User: This mostly helical site on ferredoxin mixes glutamates and lysines with a phenylalanine, so a nanobody must cover a nonpolar ring while accommodating charges of both signs.

The target is: MSHENYQSIIETLHECMSTCNHCYDACLKEDNVKMMAQCIRLDRECADICAYLEQALGRGTPFVPELAQVCADICEACGTECKKHDHDHCQKCAEVCFKCAEECKKLAS

The starting nanobody is: QVQLVESGGGLVQAGGSLRLSCAASGSISFSRFAGWYRQAPGKQRELVAAIYSSGNLDYADSVKGRFTLSRDNAKNTVYLQMNSLKPEDTAVYYCNVVYSSNYWGQGTQVTVSS

Here is the predicted structure of the unmutated complex.
């Protein structure tokens, strides 16, 4: 597998991490923070796994299929939760998370 | 330019069935997220059924066992088979596809009379 195969996914992982961290912060600033609790939790999980996978790919991890599958699962869960909330930051997060989930699923296969 | 075209809504008696369809025009794929939402008067829009890139299906508890979502990726079309309809299912139903953007259909009215 060439290093060029990772360039696109690394860019997506970075965007997803950044978008989920932004959504995390924006959710904490909502008037009804309690309503956003599950979104906040999943934003953190998603941002963390995306950041880890980007770093692991750069280090040549032997665990690409396993890590990519976990990342895909977490991104799908985060996107699913964010779709429930009618805030711009949640809807943008869902878009990026679903893109990331699809790309990680391809990498896991 | 992407457009989602919904069809299959209408008036039906309780216990009846309807099949909604949503087809895309333009450069879009249903491979990441495709689903149906509904909005009853005075209520928030809610997710009814969705399919993800994983192939996993998600249904609102209120429709499980009565509604079936299916997707035809080759035709860029998603369907919602609605059986055993109840007056509580009365709402505007929206097709939603997430890919390069968050795309919504215009909505189709489903009215279930008692």
């Amino acid at each position: 597998m060439s290093h060029e195969n990772y360039q696109s996914i690394i860019e997506t992982l970075h965007e997803c991490m950044s978008t989920c961290n932004h959504c995390y912060d924006a959710c904490l600033k909502e008037d009804n923070v309690k309503m956003m609790a599950q979104c906040i939790r999943l934003d953190r999980e998603c941002a963390d796994i995306c950041a880890y996978l980007e770093q692991a790919l750069g280090r040549g991890t032997p665990f690409v299929p396993e890590l990519a599958q976990v990342c895909a699962d977490i991104c799908e869960a985060c996107g699913t939760e964010c779709k429930k909330h009618d805030h711009d930051h949640c809807q943008k997060c869902a878009e990026v998370c679903f893109k990331c989930a699809e790309e990680c699923k391809k990498l896991a296969s | 330019q992407v457009q989602l075209v919904e069809s299959g809504g209408g008036l039906v008696q309780a216990g009846g069935s309807l099949r909604l369809s949503c087809a895309a025009s333009g450069s879009i794929s249903f491979s990441r997220f495709a689903g149906w939402y509904r909005q009853a008067p005075g209520k928030q829009r809610e997710l009814v059924a969705a399919i993800y890139s994983s192939g996993n299906l998600d249904y609102a508890d209120s429709v499980k066992g009565r509604f079936t979502l299916s997707r035809d990726n080759a035709k860029n079309t998603v369907y919602l088979q609605m059986n055993s309809l109840k007056p509580e299912d009365t709402a505007v139903y929206y097709c939603n596809v997430v890919y390069s953007s968050n795309y919504w259909g215009q909505g189709t009215q489903v009215t279930v009379s008692s």

How do they meet?

Expert: All structures and binding outcomes here are computed, not measured. Numbering is sequential along each chain and follows no antibody scheme. The binder's R32, F33, Y52 and V98 surround target F98, while polar side chains reach the nearby charges.

User: What does S31P/R32G do in CDR1?

Expert: This mutant ranks far lower than the start. Binder S31 originally hydrogen-bonds to target E102, while R32 forms a salt bridge with it and lies against target F98 and K99. Proline and glycine lack those side-chain groups, a plausible cost, though the mutant has no reliable pose.

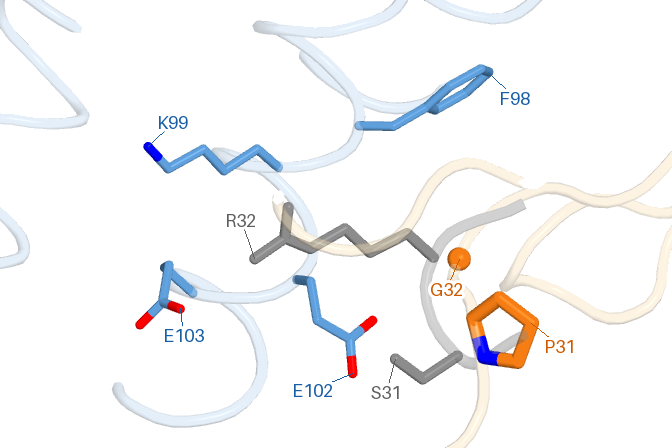
S31P/R32G is shown near target F98, K99 and E102, with old side chains gray, new ones orange and target residues blue. These views use one predicted model apiece and draw its polar contacts as dashes; a bond that most other predictions lack is treated as absent in the text.

User: And R32W/N96W/V98M?

Expert: It is predicted to impair binding severely. In the starting CDR3, N96 hydrogen-bonds to target K83, and V98 touches target E95 and F98. Added bulk and the loss of R32's charge may both matter, but the new contacts are uncertain.

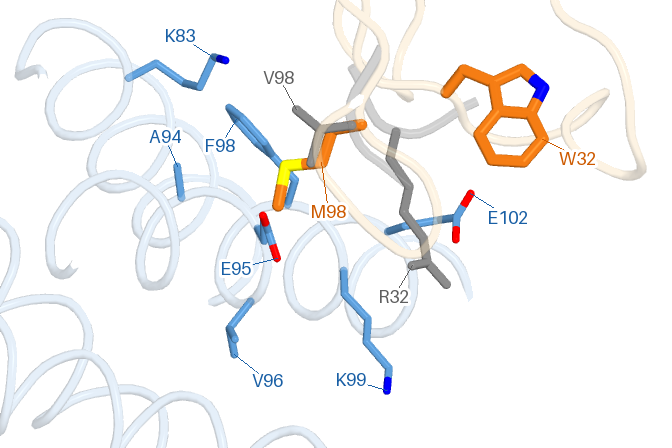
R32W and V98M are overlaid on the starting pose near target E95, F98 and E102.

User: What about F33M/S54G/N96S?

Expert: It is a much poorer predicted binder, with no dependable placement. It removes the F33 ring that rests on target K83 and F98, deletes the CDR2 hydroxyl that bonds to target E76, and shortens another partner of K83.

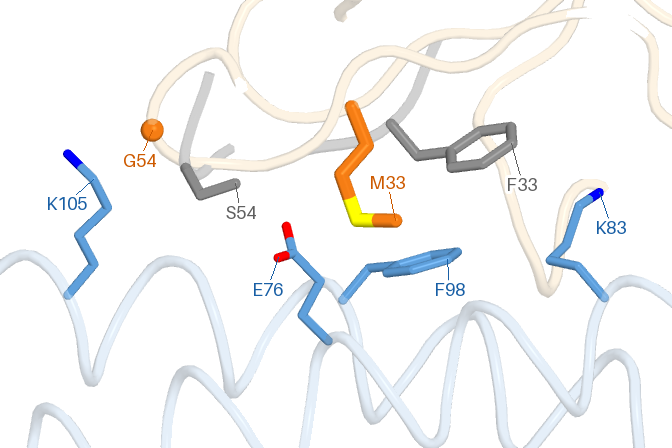
F33M and S54G are overlaid on the starting pose near target E76, K83 and F98.

User: How does S31N/F33L fare?

Expert: It ranks much lower and cannot be placed reliably. Leucine may cover target K83 and F98 less well than a flat ring, but the binder's hydrogen-bonding partner for target E102 changes too.

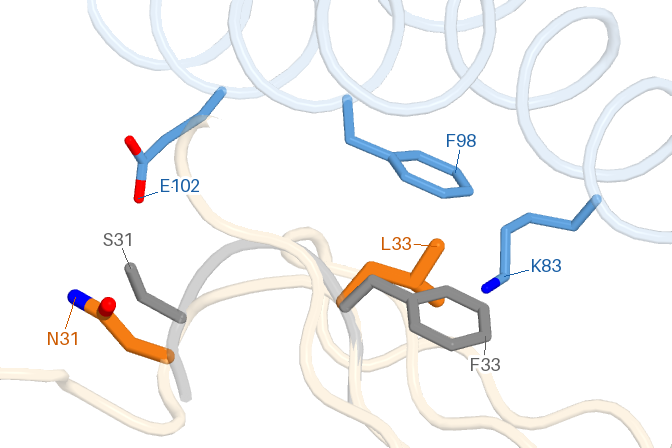
S31N/F33L is overlaid on the starting pose near target K83, F98 and E102.

User: And N56K/N96Y/V98N?

Expert: Predicted binding falls sharply, leaving the pose uncertain. Binder N56 only grazes target E76 at the start. The other replacements enlarge a partner of target K83 and put a polar amide where valine meets target F98.

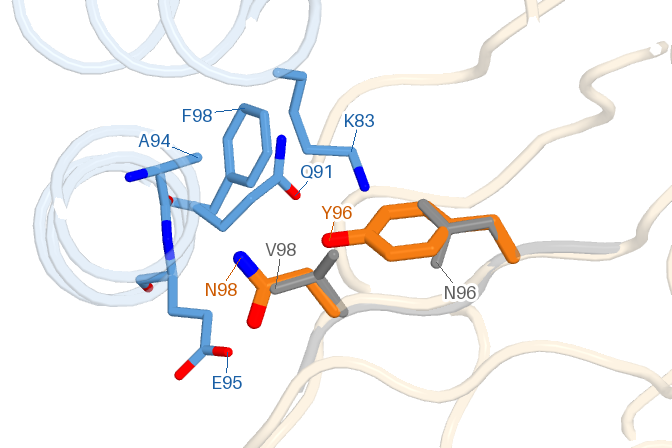
N96Y and V98N are overlaid on the starting pose near target K83, E95 and F98.

User: What happens with Y52T/Y99S?

Expert: This mutant ranks higher and becomes the current lead. In CDR2, Y52 lies against target E76, T80 and F98, whereas the smaller T52 touches E76 and hydrogen-bonds to it. S99 drops a marginal contact with target E102. Binder L47 and D58 now meet target K84 and T80, respectively, suggesting a closer fit, though neither replacement is isolated.

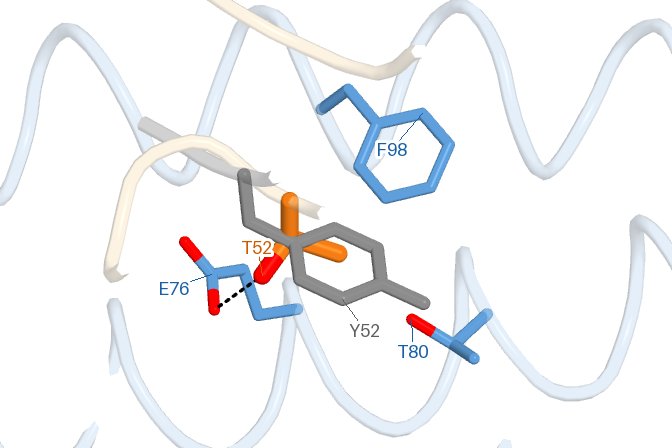
Y52T is shown with target E76, T80 and F98.

User: What does F33V/D58Y do?

Expert: It ranks far below the current lead, without a trustworthy pose. Binder D58 touches target T80 and pairs with target K84. Tyrosine cannot supply that charge, and valine removes the ring beside target F98.

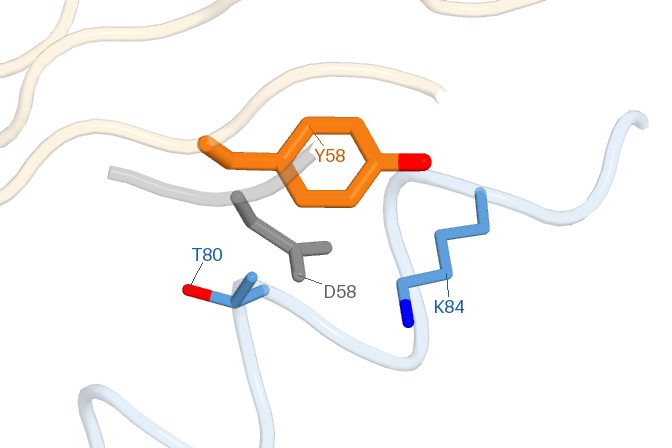
D58Y is shown with target T80 and K84.

User: And R32Y/V98L/N102D?

Expert: It is predicted to improve binding, and all three replacements join the current lead. Y32 keeps arginine's packing against target F98, K99 and E102 without the salt bridge, and L98 still meets target E95 and F98. Binder D102 trades a backbone hydrogen bond with target E95 for a salt bridge to target K83, despite E95's like charge nearby. Target E102 gains binder F30 and S53 as partners and loses S31. No single replacement can take the credit.

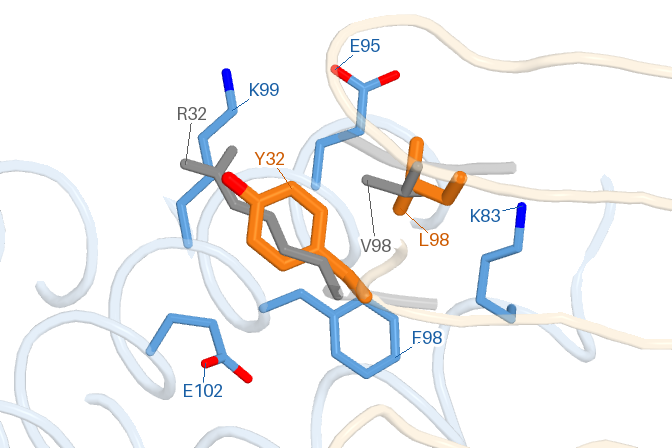
R32Y and V98L are shown with target E95, F98, K99 and E102.

User: How about Y32H/T52I/S54D?

Expert: The mutant ranks far lower. Binder T52, S54 and N56 all lose their hydrogen bonds to target E76, and D54 puts a negative charge beside it. New bonds, including D54 to target K105 and H32 to target E102, apparently do not compensate.

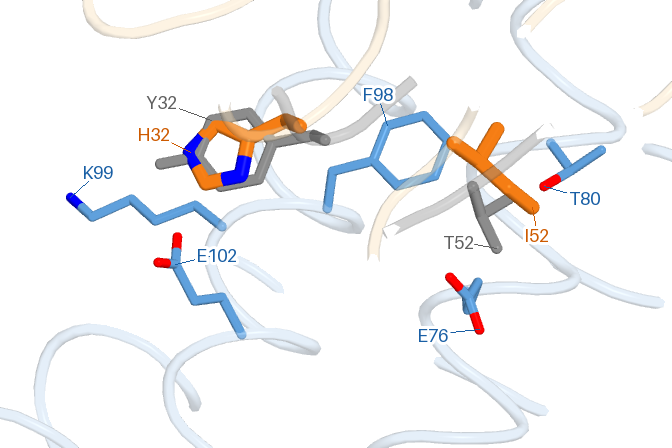
Y32H and T52I are shown with target E76, F98 and E102.

User: And S53G/L98V?

Expert: It is a poorer predicted binder. Glycine gives up serine's hydrogen bonds to target E102 and K105, and binder F30 leaves E102. Valine keeps leucine's partners, so the lost hydroxyl is a plausible but unproven cause.

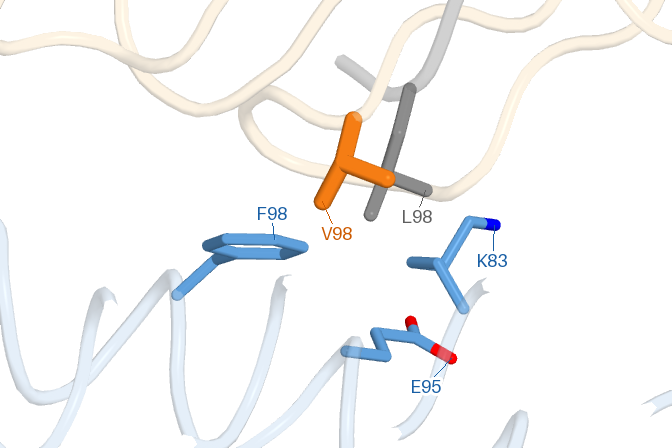
L98V is shown with target K83, E95 and F98.

User: What of S54E/N96I/L98F?

Expert: It ranks much lower, and its placement is unclear. Glutamate could repel target E76, isoleucine cannot keep asparagine's hydrogen bond to target K83, and phenylalanine may crowd target E95 and F98.

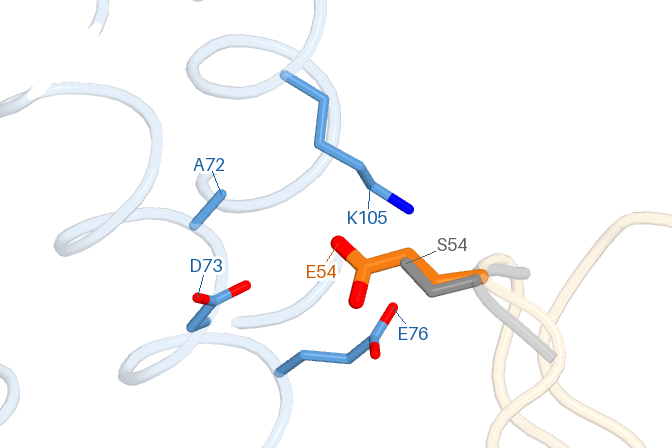
S54E is overlaid on the current lead's pose near target E76 and K105.

User: And L98I/D102E?

Expert: These replacements are predicted to impair binding greatly. I98 retains target E95 and F98 and adds K83, while binder E102 keeps the salt bridge to K83, still near E95. The contacts do not explain the drop.

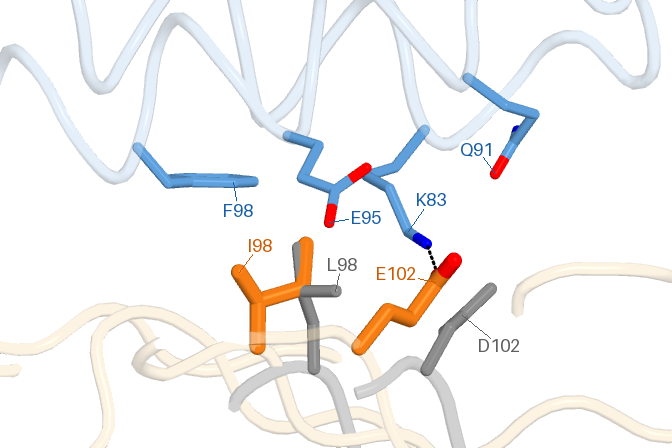
L98I/D102E is shown with target K83, E95 and F98.

User: What does F30Y/T52K/L98I give?

Expert: It gives a far poorer predicted binder with no settled pose. Lysine could attract target E76 but may be too long for threonine's place. The side chains against target E102 and F98 also change, obscuring the cause.

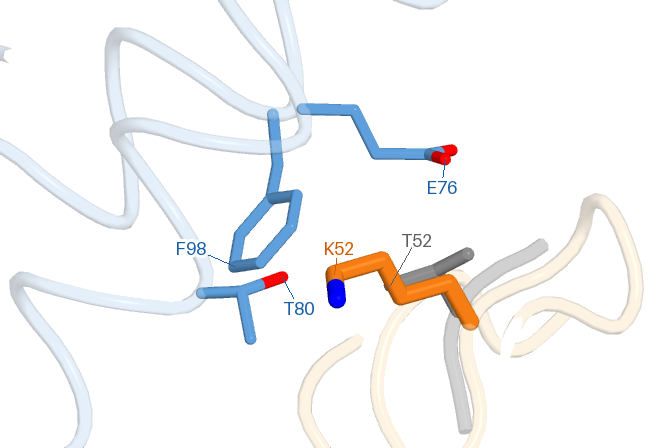
T52K is overlaid on the current lead's pose near target E76, T80 and F98.

User: And Y32L/S53K/S54F?

Expert: This ranks far lower. L32 keeps tyrosine's partners and K53 forms a salt bridge with target E102, but F54 merely rests against target E76 and K105. Covering those charges without the serines' hydrogen bonds is probably costly.

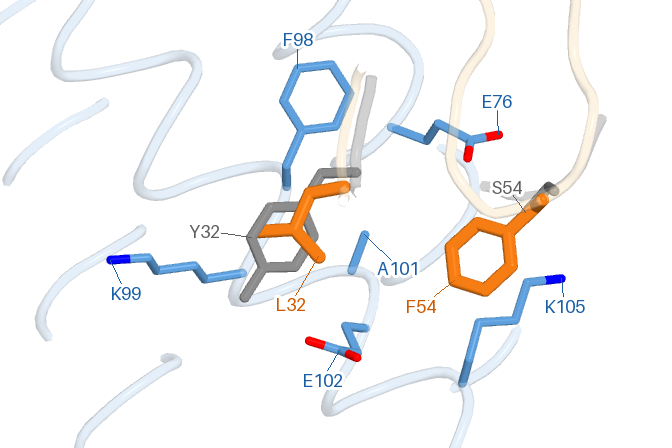
Y32L and S54F are shown with target E76, F98, E102 and K105.

User: How does F30Y/N56R/L98H compare?

Expert: Predicted binding is much weaker, and the new contacts are unknown. In the current lead, F30 touches target E102, N56 hydrogen-bonds to target E76, and L98 covers target F98, where a more polar histidine may fit poorly.

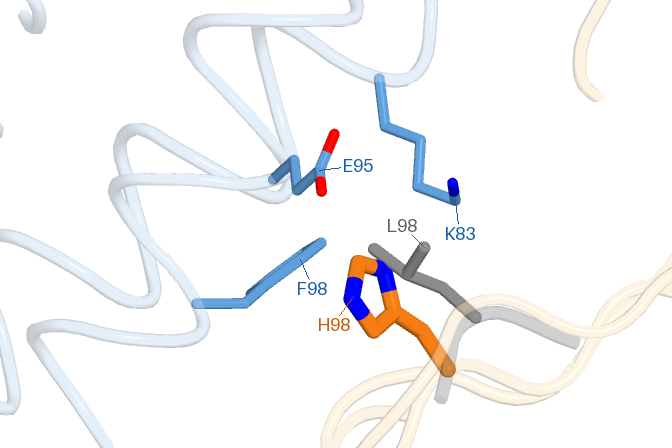
L98H is shown with target K83, E95 and F98.

User: And Y32W/S54K?

Expert: It ranks much lower. W32 keeps the same neighbours, while K54 reaches target D73 for a salt bridge but forfeits hydrogen bonds to target E76 and K105. Binder D102 also loses its pairing with target K83.

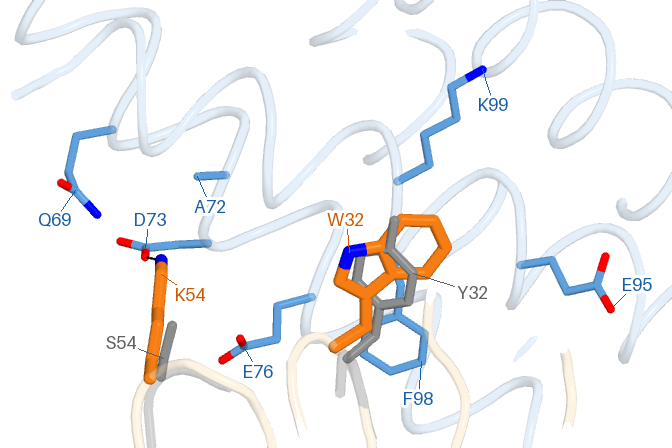
Y32W/S54K is shown with target D73, E76, F98 and K99.

User: What about S54Y/D58E?

Expert: It is predicted to impair binding markedly. Y54 bonds to the backbone of target A72 but only leans on target E76 and K105. E58 keeps its charge yet loses the salt bridge to target K84, suggesting that length matters.

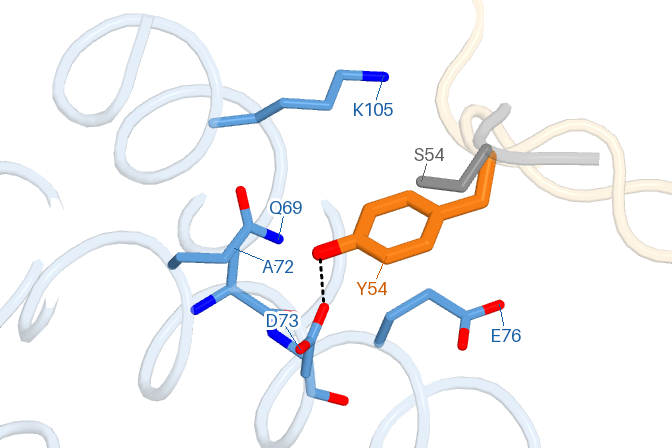
S54Y is shown with target A72, E76 and K105.

User: And T52Y/S54Y/D58W?

Expert: The mutant ranks far lower, with no credible pose. Large rings replace small partners of target E76 and the acid paired with target K84, possibly crowding CDR2.

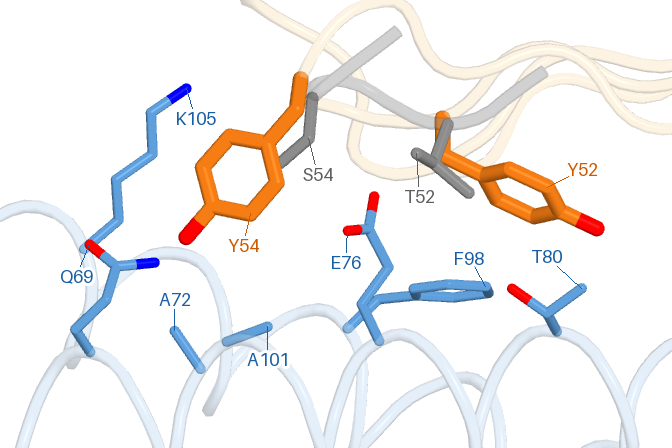
T52Y and S54Y are shown with target E76, T80, F98 and K105.

User: What does T52Y/D102N do?

Expert: Restoring these starting residues makes a poorer predicted binder. Y52 touches target T80 and F98 but lacks threonine's hydrogen bond to target E76, and N102 loses the salt bridge to target K83. Either loss could contribute.

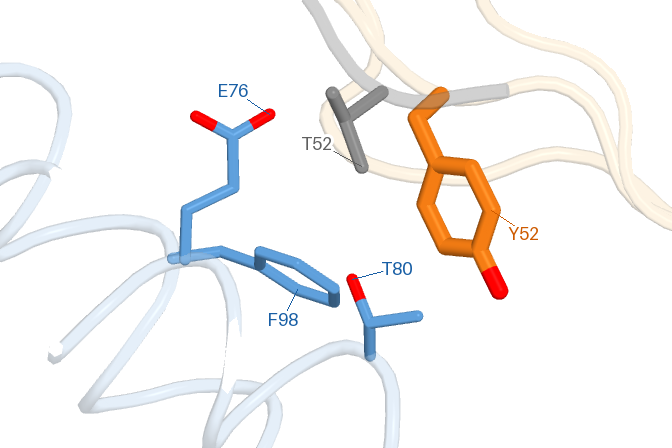
T52Y is shown with target E76, T80 and F98.

User: Which design is best overall?

Expert: The one carrying R32Y/Y52T/V98L/Y99S/N102D ranks far higher than the start, with moderate confidence in its modelled interface.

Its sequence is: QVQLVESGGGLVQAGGSLRLSCAASGSISFSYFAGWYRQAPGKQRELVAAITSSGNLDYADSVKGRFTLSRDNAKNTVYLQMNSLKPEDTAVYYCNVLSSSDYWGQGTQVTVSS

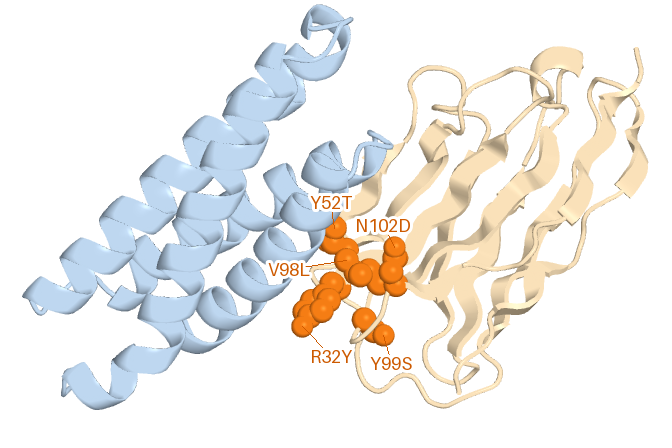
The final complex shows the target in pale blue, the binder in pale orange and the side chains that differ from the start as orange spheres.

User: What does this target want from a binder?

Expert: The predictions favor aromatic Y32 and F33 with aliphatic L98 around target F98. Beside that patch they favor small polar side chains: T52, S54 and N56 bond to target E76, and S53 to target E102 and K105. Short acids at binder positions 58 and 102 pair with target K84 and K83, respectively, and binder N96 also bonds to K83.

They disfavor mutants with bulky or charged residues at binder positions 52 to 54, without the ring at 33, or with longer acids at 58 or 102. Since every mutant combines replacements, these preferences are inferences, but they suggest that a new salt bridge or extra packing seldom repays the loss of the hydrogen bonds around target E76.